# Minibinder variants against a nucleotidyltransferase domain-containing protein

The target is a nucleotidyltransferase domain-containing protein from the Rhizobium/Agrobacterium group.

Target sequence: MTLEERIADAISKAITVTGTMASMDVEILVIGSLAEGRFQEHSDLDFLVRHCPQHLIYAIEGKIEDIVHPFKFDVVYENEIPAHRLDRFTRHAIDARELAERDLPTLGR

Starting binder: SAREELAALVRRLIDQPPESDDPIRRERFALRVQRIIRLAAQAPELTPEEVEQLIRMARRLLDAAAQ

Structure prediction before any mutation:
């Protein structure tokens, strides 16, 4: 699998994560190397949860894992980020569908 | 269950140690460790001994990542 194919797969899975989470009232964005346009062959999928209902706090990462497999992934929760670090986690955060519009017609490296 | 989800969180943390030269990845790792501790402390079906074991494991992983 080429890096371009791997990026397309990562974006496709991130879109699926976004839609699945939205159906459960969980707001999730993409962060990290994928959001920043520097995704590489060993990159993880990184997500920022902006909103998660309390009854789902134990459940959503298992669902994300099932969708993104075999990518490794990481999840950061906005309400757990100290205020002085918040900007650095959120300034590149992007909805996966917007990321697809940015990158899939013209895949970058 | 909360127990199963916490075990999965710990397993994923073990599988994804941060690179030593990436401060953003180190911050995310620390946030995940703290989340495990928080979720373990409030999980209704865990005994105090299970909570202590999870916290000890999470702290060991954090120490290992720092070195």
């Amino acid at each position: 699998m080429t890096l371009e194919e791997r990026i397309a797969d990562a974006i496709s899975k991130a879109i699926t994560v976004t839609g699945t989470m939205a159906s459960m009232d969980v707001e999730i964005l993409v962060i990290g190397s994928l959001a920043e346009g520097r995704f590489q062959e060993h990159s993880d999928l990184d997500f920022l949860v902006r909103h998660c209902p309390q009854h789902l706090i134990y459940a959503i990462e298992g669902k994300i894992e099932d969708i993104v497999h075999p990518f490794k992934f990481d999840v950061v929760y906005e309400n757990e980020i100290p205020a002085h670090r918040l900007d650095r986690f959120t300034r590149h955060a992007i909805d996966a569908r917007e990321l697809a519009e940015r990158d899939l017609p013209t895949l970058g490296r | 269950s909360a127990r199963e989800e916490l075990a999965a969180l710990v397993r994923r943390l073990i599988d994804q140690p941060p690179e030593s030269d990436d401060p953003i990845r180190r911050e995310r790792f620390a946030l995940r460790v703290q989340r495990i501790i928080r979720l373990a402390a409030q999980a209704p079906e865990l005994t105090p001994e299970e909570v202590e074991q999870l916290i000890r494991m999470a702290r060991r992983l954090l120490d290992a990542a720092a070195q």

All structures and outcomes here are computed predictions, with no experiment to confirm them.

## Variant 1: p.Arg35Ala, p.Ala43Gly

These two changes leave computed binding about level with the starting design, which is kept. In binder helix 2, Arg35 forms salt bridges with target Glu61 and Glu80, packs against Tyr77 and hydrogen-bonds to the Ile57 backbone. The short Ala35 only grazes target Glu80, and Gly43 gives up a faint contact with target Tyr58. The binder shifts, and its Gln42, Leu46 and Glu50 replace helix 1 against that tyrosine, perhaps offsetting the loss.

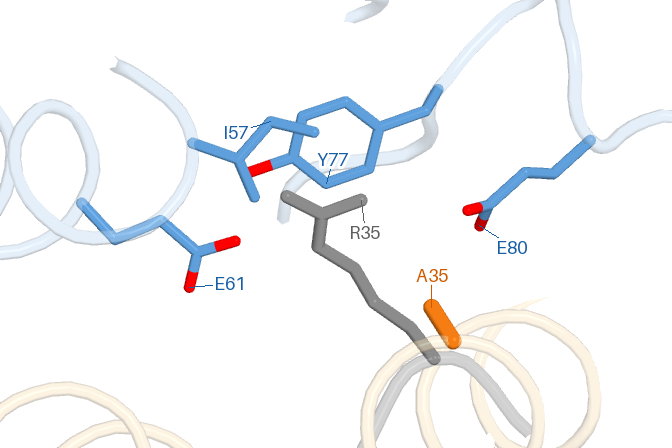
The p.Arg35Ala change near target Ile57, Glu61, Tyr77 and Glu80, with the old side chain gray, the new one orange and target residues blue. Throughout, dashed lines are the polar contacts of just the one model drawn; only those that persist from model to model count as bonds in the text.

## Variant 2: p.Ala2Phe, p.Glu27Asp, p.Arg32Phe, p.Arg35Leu

The set is predicted to be harmless but no improvement, and is not kept. Binder Asp27, though shorter than glutamate, retains salt bridges to target Arg85 and Arg88. Binder Phe32 and Leu35 give up the arginines' salt bridges and lie against target Tyr77, so hydrophobic packing may be standing in for charge pairing. The pose moves, and binder Phe2 finds no lasting contact.

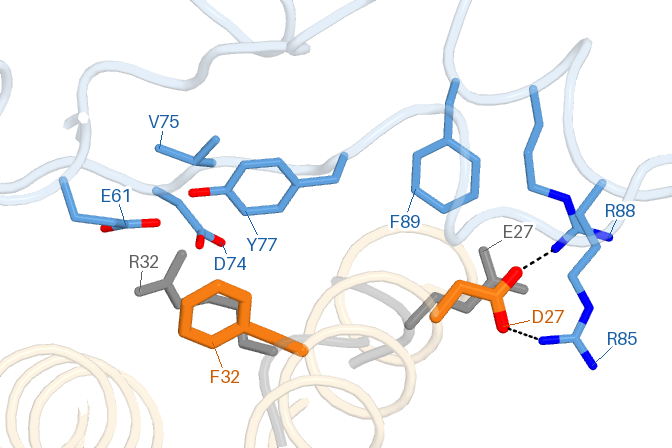
The p.Glu27Asp and p.Arg32Phe changes with target Asp74, Tyr77, Arg85 and Arg88.

## Variant 3: p.Glu27Tyr, p.Leu31Ile

Computed binding goes down with this pair. In the starting binder, Glu27 pairs with target Arg85 and Arg88, and Leu31 rests on target Phe89. Tyrosine removes the negative charge, while isoleucine branches closer to the backbone. Either could matter, but the variant has no reliable pose from which to judge.

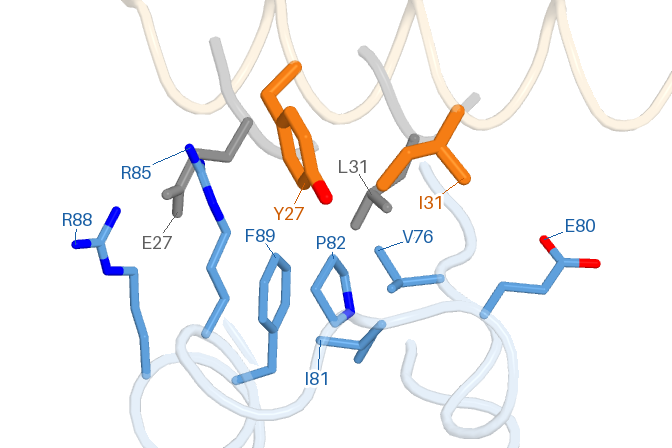
The p.Glu27Tyr and p.Leu31Ile changes with target Arg85, Arg88 and Phe89.

## Variant 4: p.Leu6Met, p.Leu9His, p.Arg35Ile

This variant scores far below the starting design. The changes replace two helix 1 leucines that touch target Tyr58 and Glu61, along with binder Arg35, and the binder's placement becomes uncertain. Losing the arginine's charge is an unlikely full explanation, since variants with alanine or leucine there hold level.

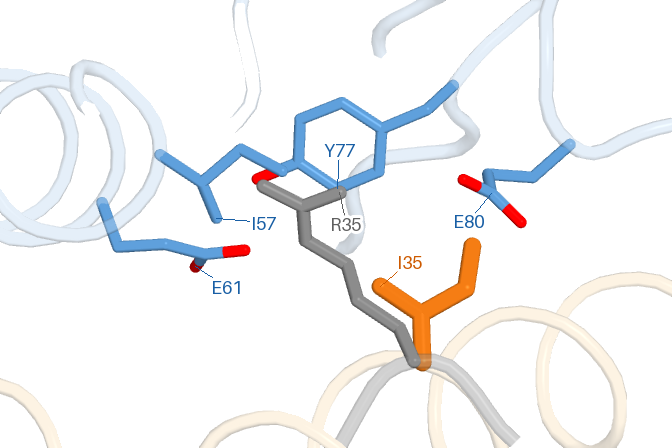
The p.Arg35Ile change with target Ile57, Glu61, Tyr77 and Glu80.

## Variant 5: p.Ala2Ser, p.Glu27Pro, p.Arg32Met, p.Arg35His

Together these changes are predicted to be very harmful. Binder positions 27, 32 and 35 all lose charged side chains that form salt bridges, and Ser2 replaces an alanine beside target Tyr58. Proline may also distort helix 2, because it lacks a backbone hydrogen-bond donor. No dependable pose emerges to separate these effects.

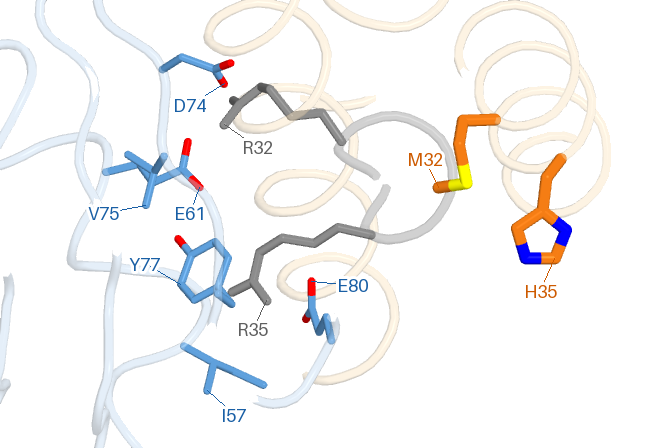
The p.Arg35His and p.Arg32Met changes laid onto the earlier design's pose, with target Glu61, Asp74, Tyr77 and Glu80.

## Variant 6: p.Ala2Leu, p.Asp15Arg, p.Leu31Ile, p.Asp63Glu

The combination scores below the starting design, and its pose is unresolved. Binder Ala2 originally touches target Tyr58, Asp15 brushes target Lys72, and Asp63 has no stable partner. Arg15 could repel that lysine. Binder Ile31 appears in a second declining variant, hinting at a poor fit against target Phe89, though it is never tested alone.

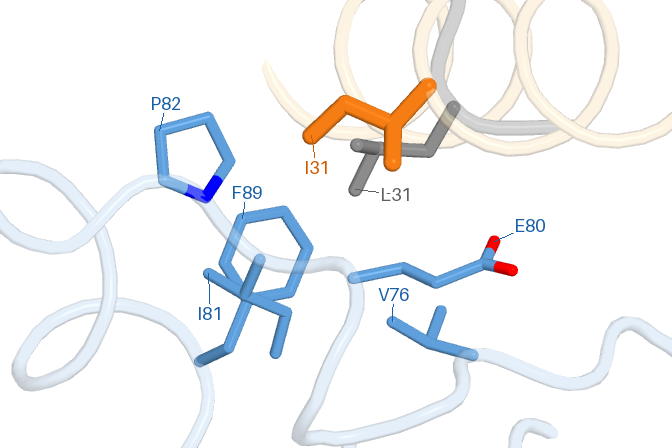
The p.Leu31Ile change with target Val76, Ile81 and Phe89.

## Variant 7: p.Arg25Gln, p.Glu27Ala, p.Leu31Phe, p.Arg38Asn

Computed binding goes down with these four changes. They remove the charges that link binder Arg25 to target Asp44, binder Glu27 to target Arg85 and Arg88, and binder Arg38 to target Glu80. That loss is a plausible cause. With the pose uncertain, the fit of the bulkier binder Phe31 is unknown.

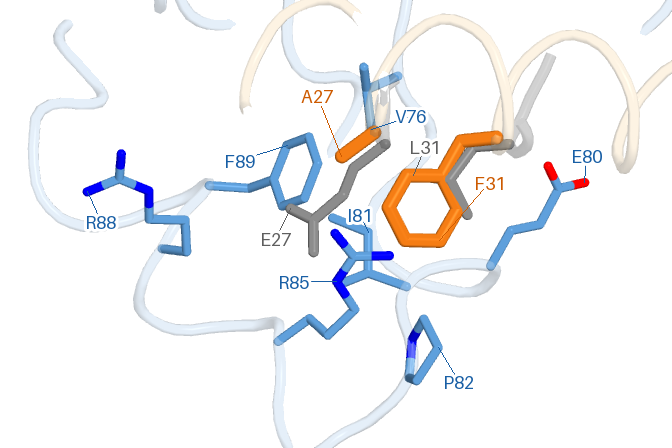
The p.Leu31Phe and p.Glu27Ala changes with target Ile81, Arg85, Arg88 and Phe89.

## Variant 8: p.Glu27Lys, p.Arg28His, p.Leu39Arg

This trio is predicted to be harmful. Binder Lys27 puts a positive charge where two target arginines would likely repel it. His28, shorter and mostly neutral, replaces the binder arginine bridging target Asp46 and Asp74, while Arg39 replaces a leucine resting on target Ile57 and Tyr58. These mismatches are inferred, as no convincing pose is found.

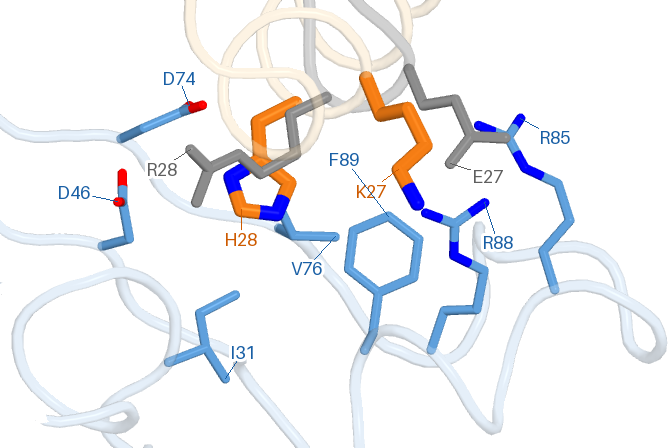
The p.Arg28His and p.Glu27Lys changes with target Asp46, Asp74, Arg85 and Arg88.

## Variant 9: p.Ala2Gly, p.Arg32His

The pair scores below the starting design, which remains the best design so far. Glycine removes the binder's methyl group beside target Tyr58 and may loosen helix 1. Histidine probably cannot maintain the salt bridge from binder position 32 to target Asp74, but variant 2 loses that bridge and holds level. Without a trustworthy pose, the cause stays open.

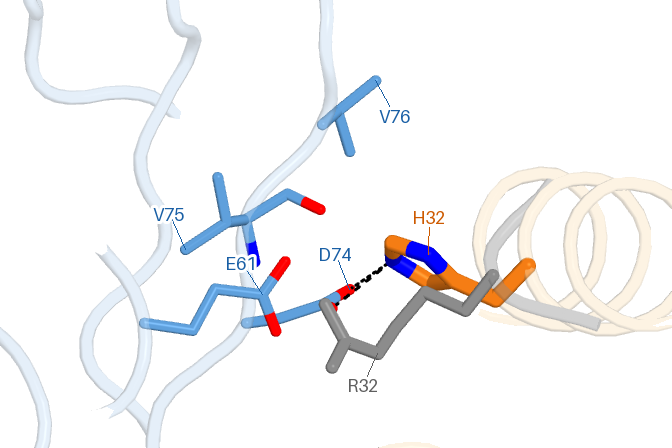
The p.Arg32His change with target Glu61, Asp74, Val75 and Val76.

## Variant 10: p.Pro23Glu, p.Ile24Phe, p.Glu27Asp, p.Arg28Lys

Computed binding goes up, and all four changes carry forward into the best design so far. Binder Glu23 adds a salt bridge to target Arg88 where proline has no steady contact. Binder Ile24 touches only that arginine, whereas the larger Phe24 ring also reaches target Ile31, Gly32 and Phe89.

Binder Asp27 still pairs with target Arg85 and Arg88, and binder Lys28 with target Asp46 and Asp74. Adding packing and a charge pair while preserving these bridges plausibly explains the gain, though no change is isolated.

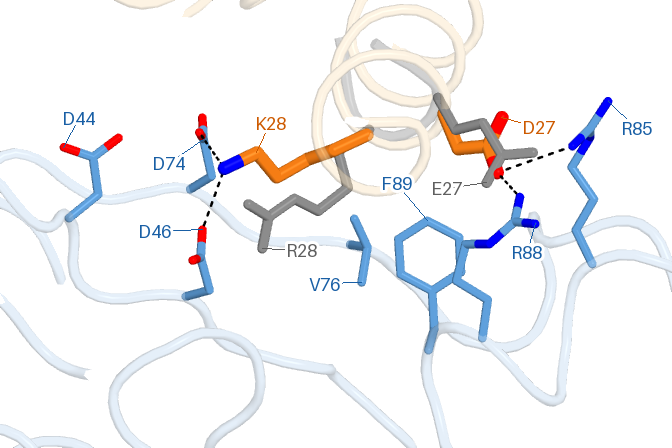
The p.Arg28Lys and p.Glu27Asp changes with target Asp46, Asp74, Arg85 and Arg88.

## Variant 11: p.Gln53Val, p.Leu61Ala, p.Ala64Arg

This variant scores above the best design so far and takes its place. All three positions lie in binder helix 3, and none contacts the target steadily before or after. Elsewhere, binder Leu9 regains target Glu61, while binder Gln42 loses a hydrogen bond to target Gln54. The contacts do not explain the improvement.

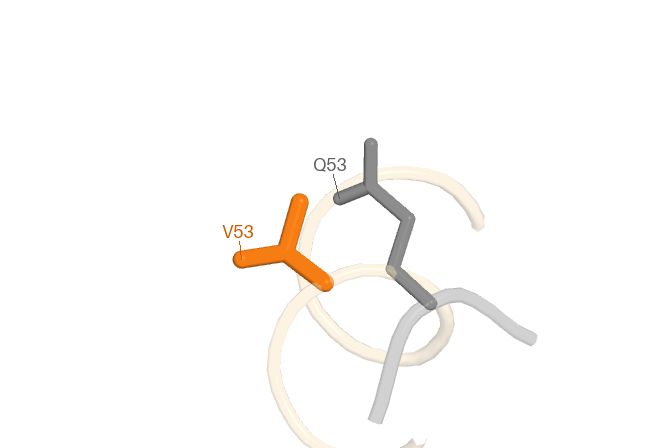
The p.Gln53Val change, with no target residue close enough to draw.

## Variant 12: p.Phe29His, p.Pro44Arg

The two changes are predicted to be helpful and join the best design so far. Neither helix 2 position holds the target, before or after, but the binder repositions. Helix 1 leaves target Tyr58, binder Arg35 hydrogen-bonds to the target Val75 backbone, and binder Arg38 and Leu39 engage target Gln54.

In this pose helix 3 lies against the target, and the previously added binder Arg64 pairs with target Asp44 and Asp74. The benefit therefore seems indirect, arising from how the helices sit.

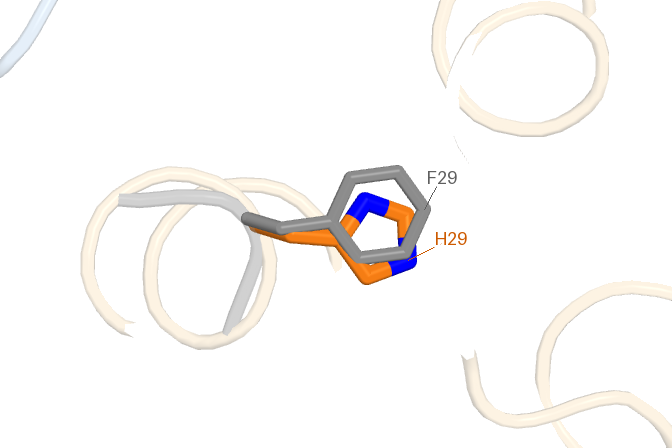
The p.Phe29His change, with no target residue near enough to show.

## Variant 13: p.Arg32Gly, p.Ile36Val, p.Glu50Gln

Computed binding is essentially unchanged, and the set is not adopted. Binder Gly32 loses the salt bridge to target Asp74, Val36 stays off the interface, and Gln50 packs against target Tyr58 as glutamate does. Binder Lys28 gains a bridge to target Asp44, which may compensate, while binder Arg60 trades target Glu65 for the Phe73 backbone.

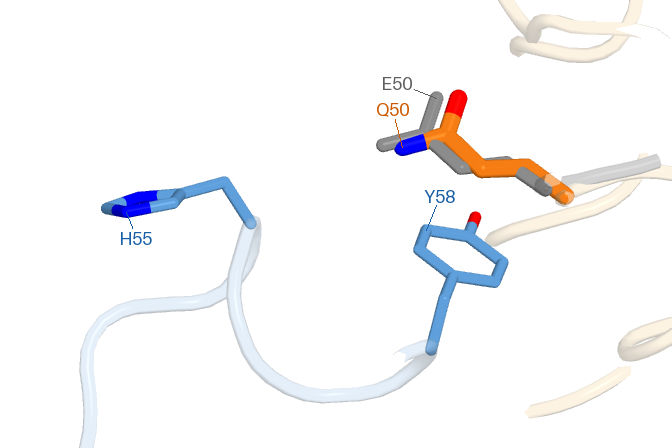
The p.Glu50Gln change with target His55 and Tyr58.

## Variant 14: p.Ala2Ile, p.Glu50Gln

The pair scores below the best design so far. Binder position 2 is off the interface with either side chain, and Gln50 still rests on target Tyr58, so the contacts offer no explanation. Gln50 is tolerated in variant 13, which casts some suspicion on Ile2, although the accompanying changes differ.

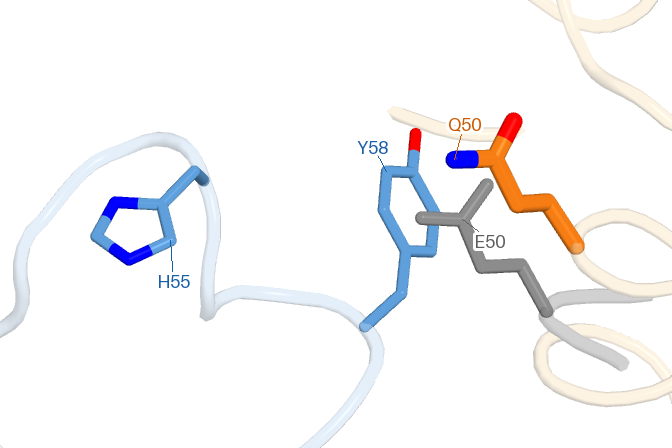
The p.Glu50Gln change beside target His55 and Tyr58.

## Variant 15: p.Asp27Trp, p.Leu31Val, p.Arg32Asn, p.Arg60Tyr

Computed binding goes down sharply with this set. Binder Trp27 spreads over target Val76, Ile81, Pro82 and Phe89 but forfeits the bridges to Arg85 and Arg88. The smaller binder Val31 loses target Ile81 and Phe89, Asn32 only skims target Asp74, and Tyr60 drops the bridges to target Glu61 and Glu65. Binder Glu23 and Phe24 also lose contacts. The added aromatic packing apparently cannot repay these losses.

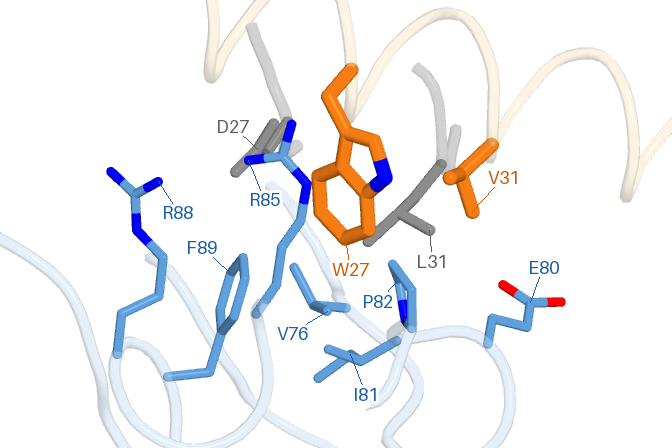
The p.Asp27Trp and p.Leu31Val changes with target Val76, Ile81, Arg85, Arg88 and Phe89.

## Variant 16: p.Lys28Leu, p.Leu39Met, p.Arg60Glu, p.Gln67Arg

These changes are predicted to be strongly harmful. Binder Leu28 sits against target Asp46 and Asp74 with no charge to pair with them. Binder Glu60 reverses the charge that suits target Glu61 and Glu65, and touches target Lys72 instead. Binder Met39 keeps target Tyr58, and Arg67 has no stable partner. The two charge mismatches are the likeliest causes.

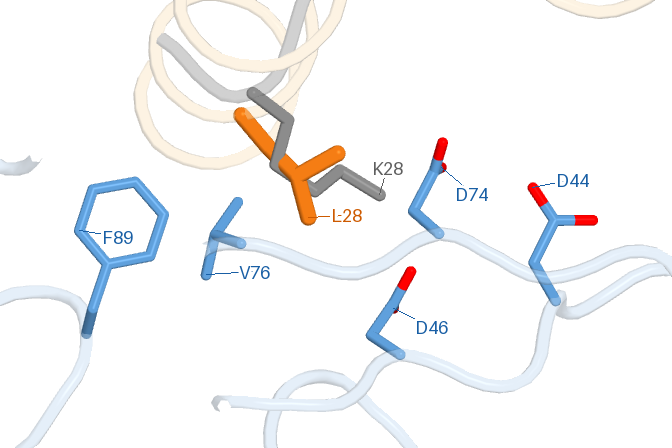
The p.Lys28Leu change with target Asp44, Asp46, Asp74, Val76 and Phe89.

## Variant 17: p.Phe24Met, p.Arg38Lys, p.Arg60Lys, p.Arg64Ile

This variant scores far below the best design so far. Binder Met24 keeps target Phe89 but misses Ile31 and Gly32. Binder Lys38 loses the bridge to target Glu80, and Lys60 holds only target Glu61, suggesting that arginine's reach and multiple hydrogen-bond donors matter beyond its charge. Binder Ile64 abandons target Asp44, Asp74 and the Phe73 backbone. The losses cannot be weighed separately.

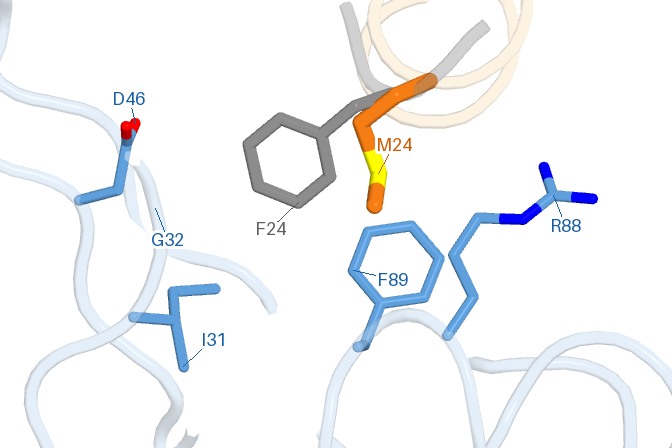
The p.Phe24Met change with target Ile31, Gly32, Arg88 and Phe89.

## The resulting design

Variant 12 is the overall best, combining its own changes with those of variants 10 and 11. It scores far above the starting design, and its interface is predicted with confidence.

Final binder: SAREELAALVRRLIDQPPESDDEFRRDKHALRVQRIIRLAAQARELTPEEVEVLIRMARRALDRAAQ

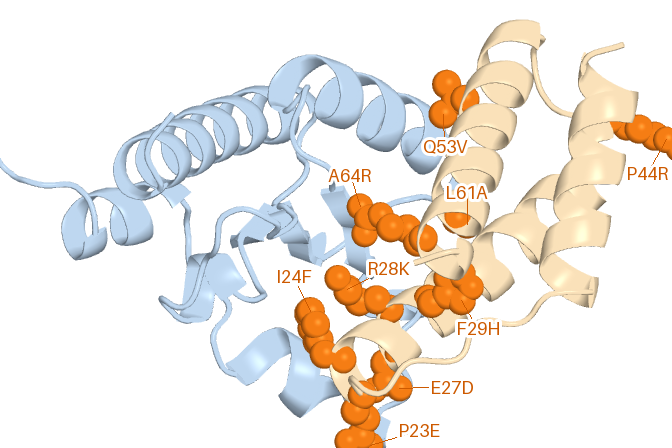
The final complex, with the target pale blue, the binder pale orange and side chains that differ from the start as orange spheres.

## What this target wants from a binder

The predictions favor matched charges along binder helices 2 and 3. Acidic side chains at binder positions 23 and 27 suit target Arg85 and Arg88. Lysine or arginine at 28 suits target Asp46 and Asp74. Arginines at binder positions 38, 60 and 64 serve target Glu80, the Glu61/Glu65 pair and the Asp44/Asp74 pair, respectively.

For packing, the models favor binder Phe24 over target Ile31, Gly32 and Phe89, binder Leu31 against target Ile81 and Phe89, and binder Leu39 on target Tyr58. Binder Arg32 appears replaceable in some combinations, as does Arg35 in the starting design.

The predictions argue against removing or reversing charge at binder positions 27, 28, 60 and 64, swapping Arg38 and Arg60 for lysine, or placing isoleucine or valine at 31. Positions off the interface also deserve attention, since changing them can shift the modelled pose. Every variant combines several changes, so these preferences remain inferences.